Engineer: The target is a bacterial mannose-6-phosphate isomerase-like protein of the cupin superfamily: MIKDNNSFVSETRENMKGGKGSVTLQHYFSKAEFGGQHIRVCAKLIIPPGASIGLHDHTGEDEVYIVLKGNGRVTDDGVVRDIHVGDAVLTGLGKSHGVECIGEETLEIMALVVTY

The starting design is an 89-residue minibinder: GLSDGEKAAEVRKRVEEVIAHVRRNYERHKDRFKAKGYTLQQWMGYVKSQIFDHVLPDEELKNYVERSKGMQKEIAEKILALAKELLNN

Folding the sequences together gives this model.
């Protein structure tokens, strides 16, 4: 299955996971389009200046962030780090993470959630 | 598939399960949540995110909720009520 970059289903979430502002999710594929049942989310997260995704845990699943554009500040299992294009974050095993956009450029992250 | 009545019942059941989970998680980590100092909007976003993660992965239920203004209103009222409870607790 191949999708054009202008055909993604988008949704906007205010105060996502208790964060600030609004985050847009552009779903590359829906859960129903996968042949298996383990991909819960496959989406681009669009996090404009001033917006964030609040701290939340991942139990029974892993989440990967890959930075596509902009700069962010991640809190991952209590460790705070700035992240840049090409950086990757892996969170699972009951641990928590959150992320915020830093600077003037919108943060874009590829997010993949895989259930055990 | 399910009738609309059956879909509504299943959505309500899952929303109540999420509410119960959020209450247990809040009590387990109460000091951490209080230290965050969430506004009402942030609590509503937190609760709403839990519902999206647990109720709407089922495409049939998701589609039902998206076309049902009554169910959308009912869910929104429950989100607000729980968010107020957490804010004031």
């Amino acid at each position: 299955m191949i999708k054009d970059n202008n055909s993604f289903v988008s949704e906007t979430r205010e105060n996502m996971k208790g964060g600030k502002g609004s985050v847009t999710l552009q779903h590359y594929f829906s859960k129903a389009e996968f042949g298996g049942q383990h991909i819960r989310v496959c989406a681009k997260l669009i996090i404009p200046p001033g917006a964030s995704i609040g701290l939340h845990d991942h139990t029974g699943e892993d989440e990967v962030y890959i930075v596509l554009k902009g700069n962010g500040r991640v809190t991952d299992d209590g460790v705070v780090r700035d992240i840049h294009v090409g950086d990757a974050v892996l969170t699972g095993l009951g641990k928590s993470h959150g992320v915020e956009c830093i600077g003037e450029e919108t943060l874009e992250i590829m997010a993949l959630v895989v259930t055990y | 598939g399910l009738s609309d009545g059956e879909k509504a019942a299943e959505v309500r059941k899952r929303v109540e399960e999420v509410i119960a989970h959020v209450r247990r998680n809040y009590e387990r980590h109460k000091d951490r949540f209080k230290a965050k100092g969430y506004t009402l909007q942030q609590w509503m976003g937190y609760v709403k995110s839990q519902i999206f993660d647990h109720v709407l992965p089922d495409e049939e239920l998701k589609n039902y909720v998206e076309r049902s203004k009554g169910m959308q209103k009912e869910i929104a009222e429950k989100i607000l009520a729980l968010a107020k409870e957490l804010l004031n607790n």

Where do they meet?

Analyst: Mainly along binder helix 2, which lies against the target's Asn15, Lys17 and Gly18, in a loop, and its Arg13 and Arg40, on strands. The site offers positive charges and exposed backbone. Every structure and effect here is computed by prediction, and none is measured.

Engineer: What happens with Phe52 to Leu and Asp53 to Thr, both in binder helix 2?

Analyst: The pair is predicted to destabilize the complex. Phe52 rests against target Arg13, while Asp53 forms salt bridges with target Lys17 and Arg40. The variant has no reliable pose. Losing the negative charge is a plausible cause, but the swaps are not separated. The start remains our template, the design on which further swaps are made.

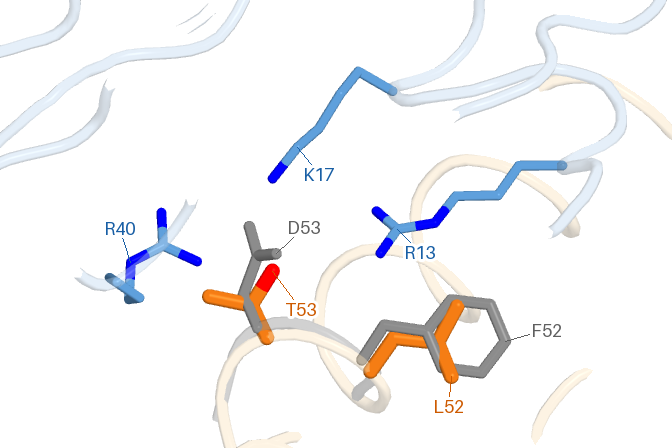
Phe52 to Leu and Asp53 to Thr on the earlier pose, with old side chains gray, new ones orange, and target Arg13, Lys17 and Arg40 blue. Throughout, dashed lines are the polar contacts of just the one model drawn; some don't hold up in repeat predictions, and the text doesn't count them.

Engineer: And Gln42 to His with Lys62 to Leu?

Analyst: This design is also expected to destabilize the complex. Gln42, in helix 2, hydrogen-bonds to the backbone of target Gly18, whereas Lys62, in helix 3, has no lasting target contact. That makes position 42 the likelier cause, though the new contacts are uncertain.

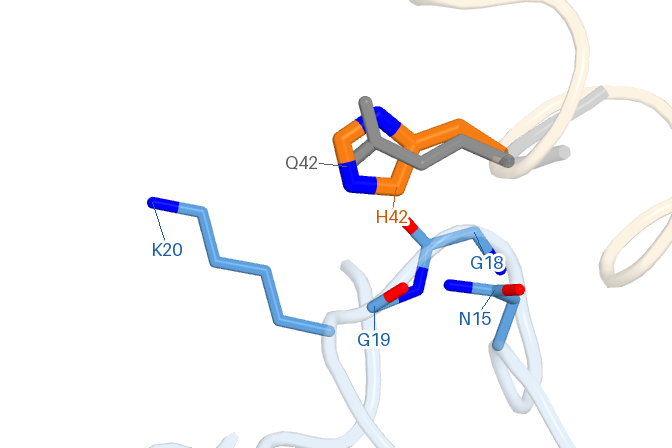
Gln42 to His on the earlier pose, near target Asn15, Gly18 and Lys20.

Engineer: What about Phe52 to Ala?

Analyst: It is predicted to stabilize the complex greatly, and becomes the template. Alanine only grazes target Arg13, where the ring used to pack. In this design binder Asp53 also pairs with that arginine, so removing bulk may let the charges meet.

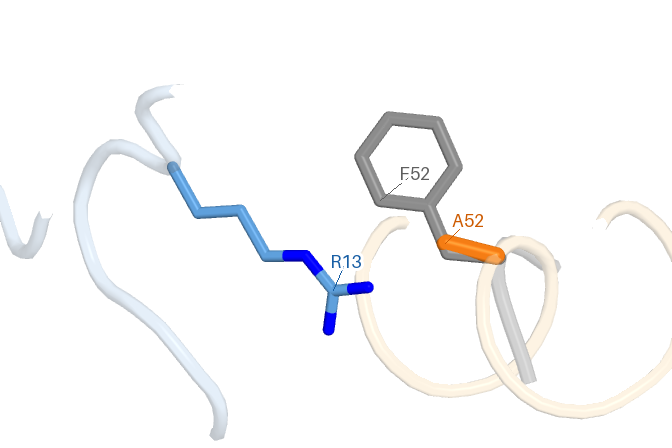
Phe52 to Ala beside target Arg13.

Engineer: How does Gln50 to Glu fare, in helix 2?

Analyst: Predicted stability is about the same, so the template keeps Gln50. A hydrogen bond to target Lys17 becomes a salt bridge, and binder Arg28, Arg32 and Phe33 gain contacts with target Asp57, Ser96 and Leu55, respectively. The contacts do not explain the lack of benefit.

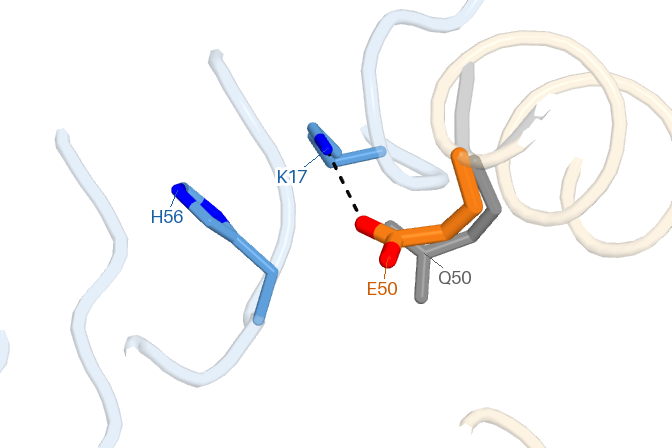
Gln50 to Glu with target Lys17 and His56.

Engineer: Gln42 to Ser together with Tyr46 to Asp?

Analyst: Strong destabilization is predicted, with no dependable placement of the binder. In the template, Gln42 bonds to target Gly18, and Tyr46, a helical turn along, lies against target Lys17. Serine may be too short for the first job, and aspartate lacks the broad ring for the second.

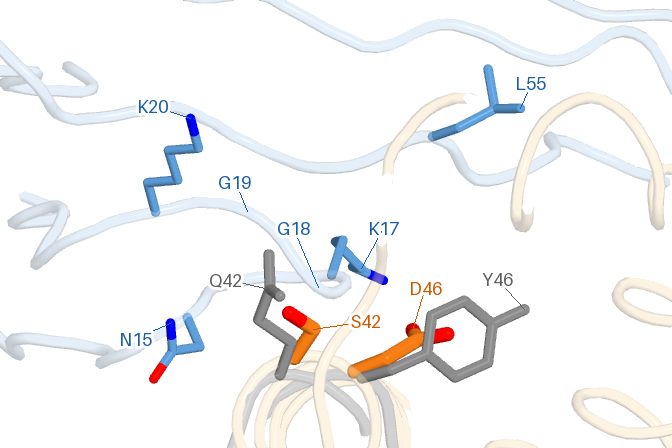
Gln42 to Ser and Tyr46 to Asp near target Lys17, Gly18 and Leu55.

Engineer: What do Gln41 to Ile and Ser49 to Met do?

Analyst: They are predicted to destabilize the complex severely. Both original helix 2 residues make hydrogen bonds, Gln41 to target Asn15 and Ser49 to the backbone of target Lys17. The new pose is unresolved, but hydrophobic side chains would be poor substitutes in either bond.

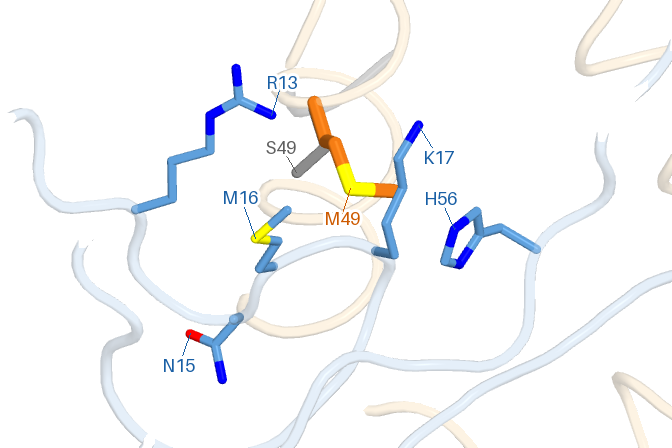
Ser49 to Met on the earlier pose, near target Asn15, Met16 and Lys17.

Engineer: And Gln42 to Phe with Glu59 to Asp?

Analyst: The modelled complex is greatly destabilized, and its arrangement is uncertain. Glu59, in helix 3, makes no consistent target contact. Suspicion therefore falls on position 42, where phenylalanine cannot supply the hydrogen bond to target Gly18.

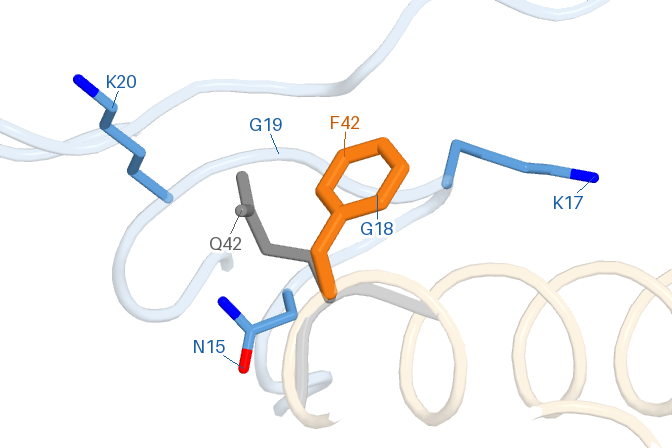
Gln42 to Phe on the earlier pose, by target Lys17, Gly18 and Gly19.

Engineer: In helix 1, what about His21 to Ser?

Analyst: It leaves predicted stability essentially unchanged and is not carried forward. The histidine's faint contact with target Asp57 disappears, while binder Arg28 gains a salt bridge to that aspartate. His21 seems to contribute little in this template.

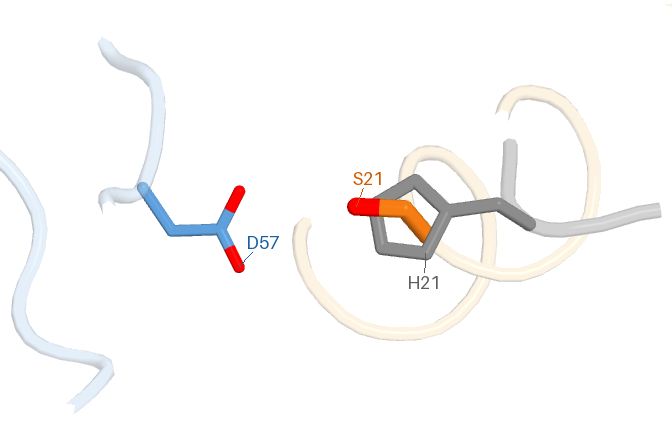
His21 to Ser near target Asp57.

Engineer: Gly45 to Gln with Asp53 to Ser?

Analyst: Together they are expected to destabilize the complex sharply. Gly45, in helix 2, sits close to target Glu14, Asn15, Lys17 and Gly18, where a side chain may not fit. Asp53 bridges to target Arg13, Lys17 and Arg40. No trustworthy pose emerges, and either swap could be responsible.

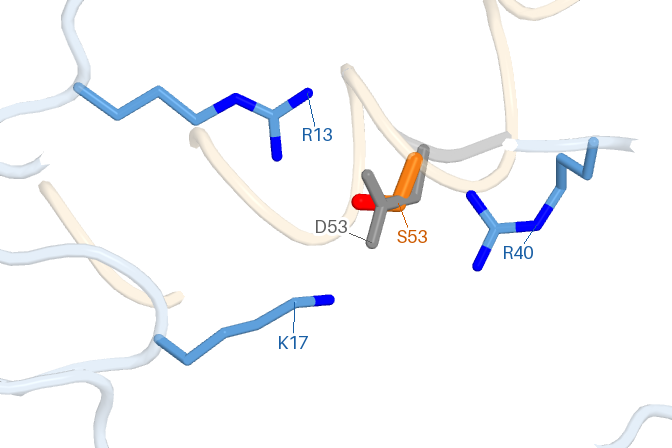
Asp53 to Ser on the earlier pose, with target Arg13, Lys17 and Arg40.

Engineer: And Asp53 to Ser alone?

Analyst: That is enough for a large predicted destabilization, again without a settled pose. A neutral serine cannot replace salt bridges to three positive target residues, which suggests that the carboxylate anchors the interface. It also leaves the effect of glutamine at binder position 45 unknown.

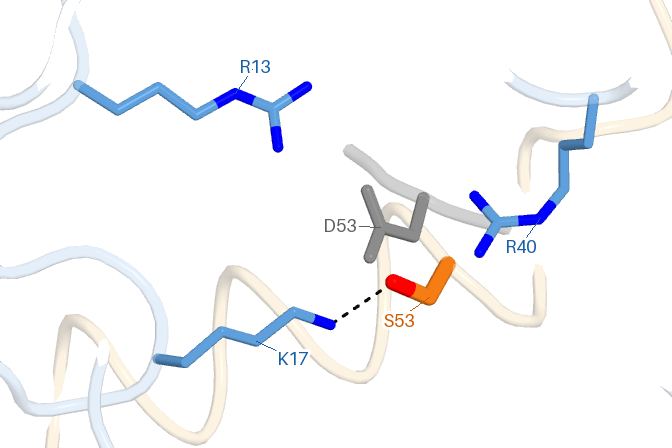
Asp53 to Ser among target Arg13, Lys17 and Arg40.

Engineer: How about Ser49 to Glu?

Analyst: It strongly destabilizes the predicted complex. Serine nestles against target Lys17 and bonds to its backbone, while the glutamate variant cannot be placed reliably. Despite the positive charges nearby, this spot probably needs a small hydrogen-bonding group.

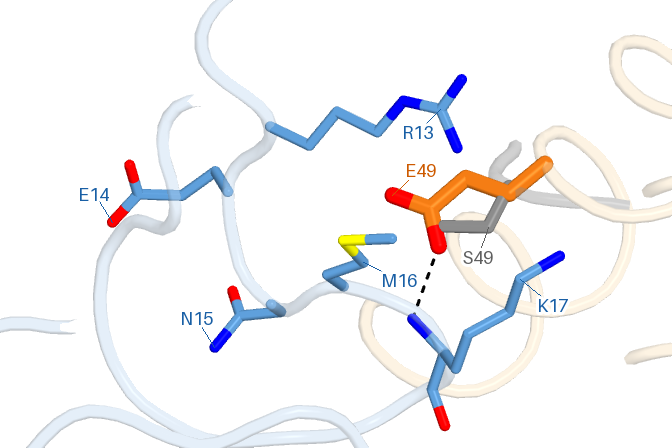
Ser49 to Glu beside target Arg13 through Lys17.

Engineer: What of His21 to Tyr with Gly45 to Ser?

Analyst: The prediction is a heavily destabilized complex of unclear geometry. His21 lightly contacts target Asp57, and Gly45 skims the target loop around Asn15. Both swaps add bulk, so crowding at either position is possible.

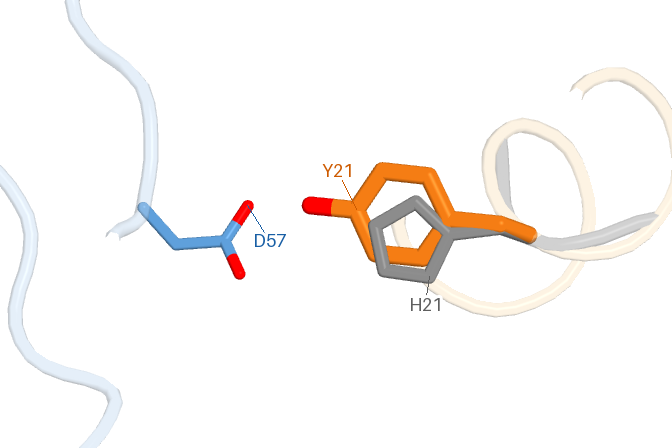
His21 to Tyr on the earlier pose, near target Asp57.

Engineer: Asn25 to Tyr, in helix 1?

Analyst: This swap is predicted to destabilize the complex greatly. Asparagine just reaches target Asp57, whereas tyrosine finds no steady partner. The binder shifts, and its Arg32 loses contact with target Leu55. The ring may be too large for the original arrangement.

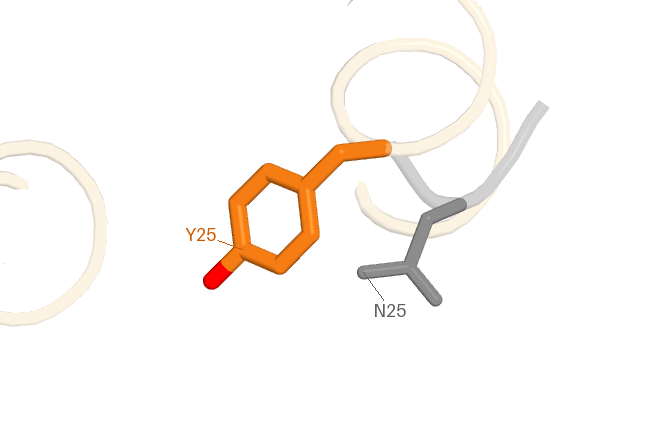
Asn25 to Tyr, with the old binder laid onto the new pose.

Engineer: What does Gln42 to Tyr do by itself?

Analyst: A large destabilization is predicted, and no credible pose remains. This isolates position 42: tyrosine can form hydrogen bonds, but its rigid ring probably cannot reproduce glutamine's fit against the backbone of target Gly18.

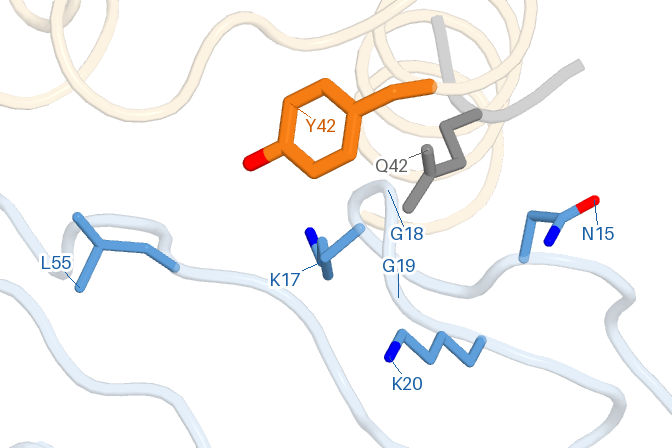
Gln42 to Tyr near target Lys17, Gly18 and Leu55.

Engineer: And Asn25 to Ala?

Analyst: It is predicted to stabilize the complex, and this design becomes the template. Alanine still only brushes target Asp57, but binder Arg28 gains a salt bridge there. Binder His29 now bonds to the backbone of target Gly94 and leans on target Lys95, although binder Arg32 leaves target Leu55. A smaller residue may let helix 1 settle more favorably.

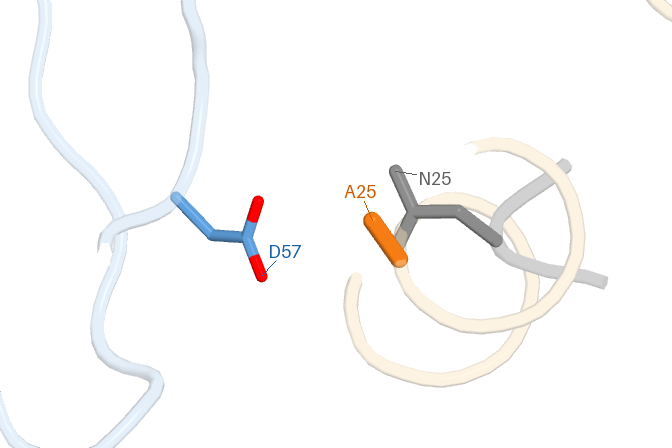
Asn25 to Ala beside target Asp57.

Engineer: Gln41 to Leu with Gly45 to Tyr?

Analyst: These are expected to destabilize the complex severely, leaving the new contacts undefined. Leucine cannot keep glutamine's hydrogen bond to target Asn15, and tyrosine may collide with the target loop that glycine lies beside. Their shares cannot be separated.

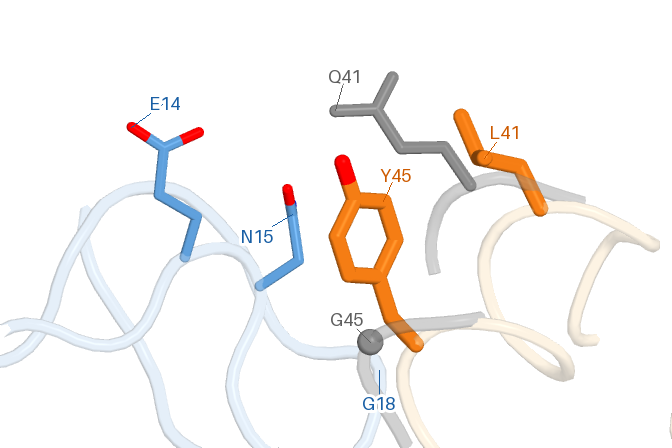
Gln41 to Leu and Gly45 to Tyr with target Glu14, Asn15 and Gly18.

Engineer: How about Ser49 to Trp with Asp53 to Ser?

Analyst: The computed complex is strongly destabilized and has no clear pose. Removing the aspartate's salt bridges is already costly alone in the earlier template. Tryptophan may add a clash where serine meets the backbone of target Lys17.

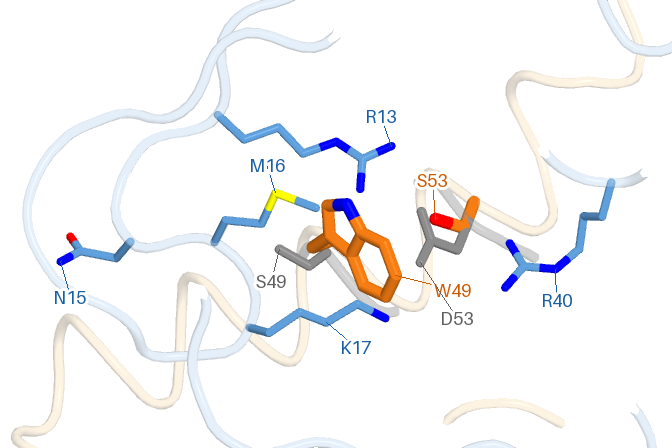
Ser49 to Trp and Asp53 to Ser on the earlier pose, near target Arg13, Lys17 and Arg40.

Engineer: And Ala25 to Ser with Gln50 to Glu?

Analyst: The pair is predicted to stabilize the complex, and both swaps are kept. Serine turns a glancing contact with target Asp57 into a hydrogen bond, and glutamate replaces a hydrogen bond to target Lys17 with a salt bridge. Binder His29 gains a bond to target Asp57 as binder His21 loses one. Gln50 to Glu alone is neutral in the earlier template, so the gain may come from serine or from the combination.

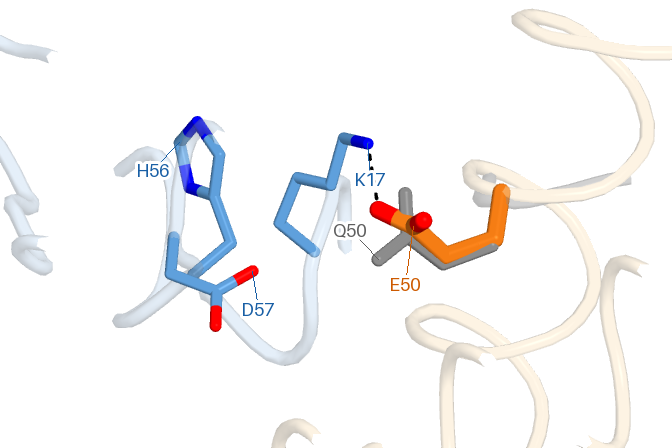
Gln50 to Glu with target Lys17, His56 and Asp57.

Engineer: Which design is best overall?

Analyst: The one carrying Asn25 to Ser, Gln50 to Glu and Phe52 to Ala, which together are predicted to stabilize the complex greatly relative to the start, with a confidently modelled interface: GLSDGEKAAEVRKRVEEVIAHVRRSYERHKDRFKAKGYTLQQWMGYVKSEIADHVLPDEELKNYVERSKGMQKEIAEKILALAKELLNN

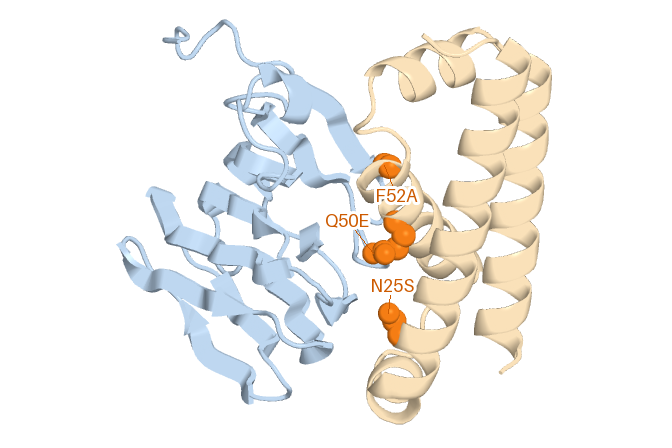
The final complex, with the target pale blue, the binder pale orange, and side chains that differ from the start as orange spheres.

Engineer: So what does this target want from a binder?

Analyst: On helix 2, the predictions favor Asp53 facing the target's Arg13, Lys17 and Arg40, with a small alanine beside it at 52. They favor Gln42 and Ser49 for hydrogen bonds to the target loop's backbone. Binder Gln41, Gly45 and Tyr46 also look worth keeping, though that evidence comes only from paired swaps. Position 50 accepts glutamine or glutamate against target Lys17.

On helix 1, they favor alanine or serine at 25, with binder Arg28 and His29 engaging the target around Asp57 and Gly94. They argue against removing the charge at binder position 53, placing aromatic rings at 25 or 42, and using long side chains at 49 or, less certainly, anything larger than glycine at 45.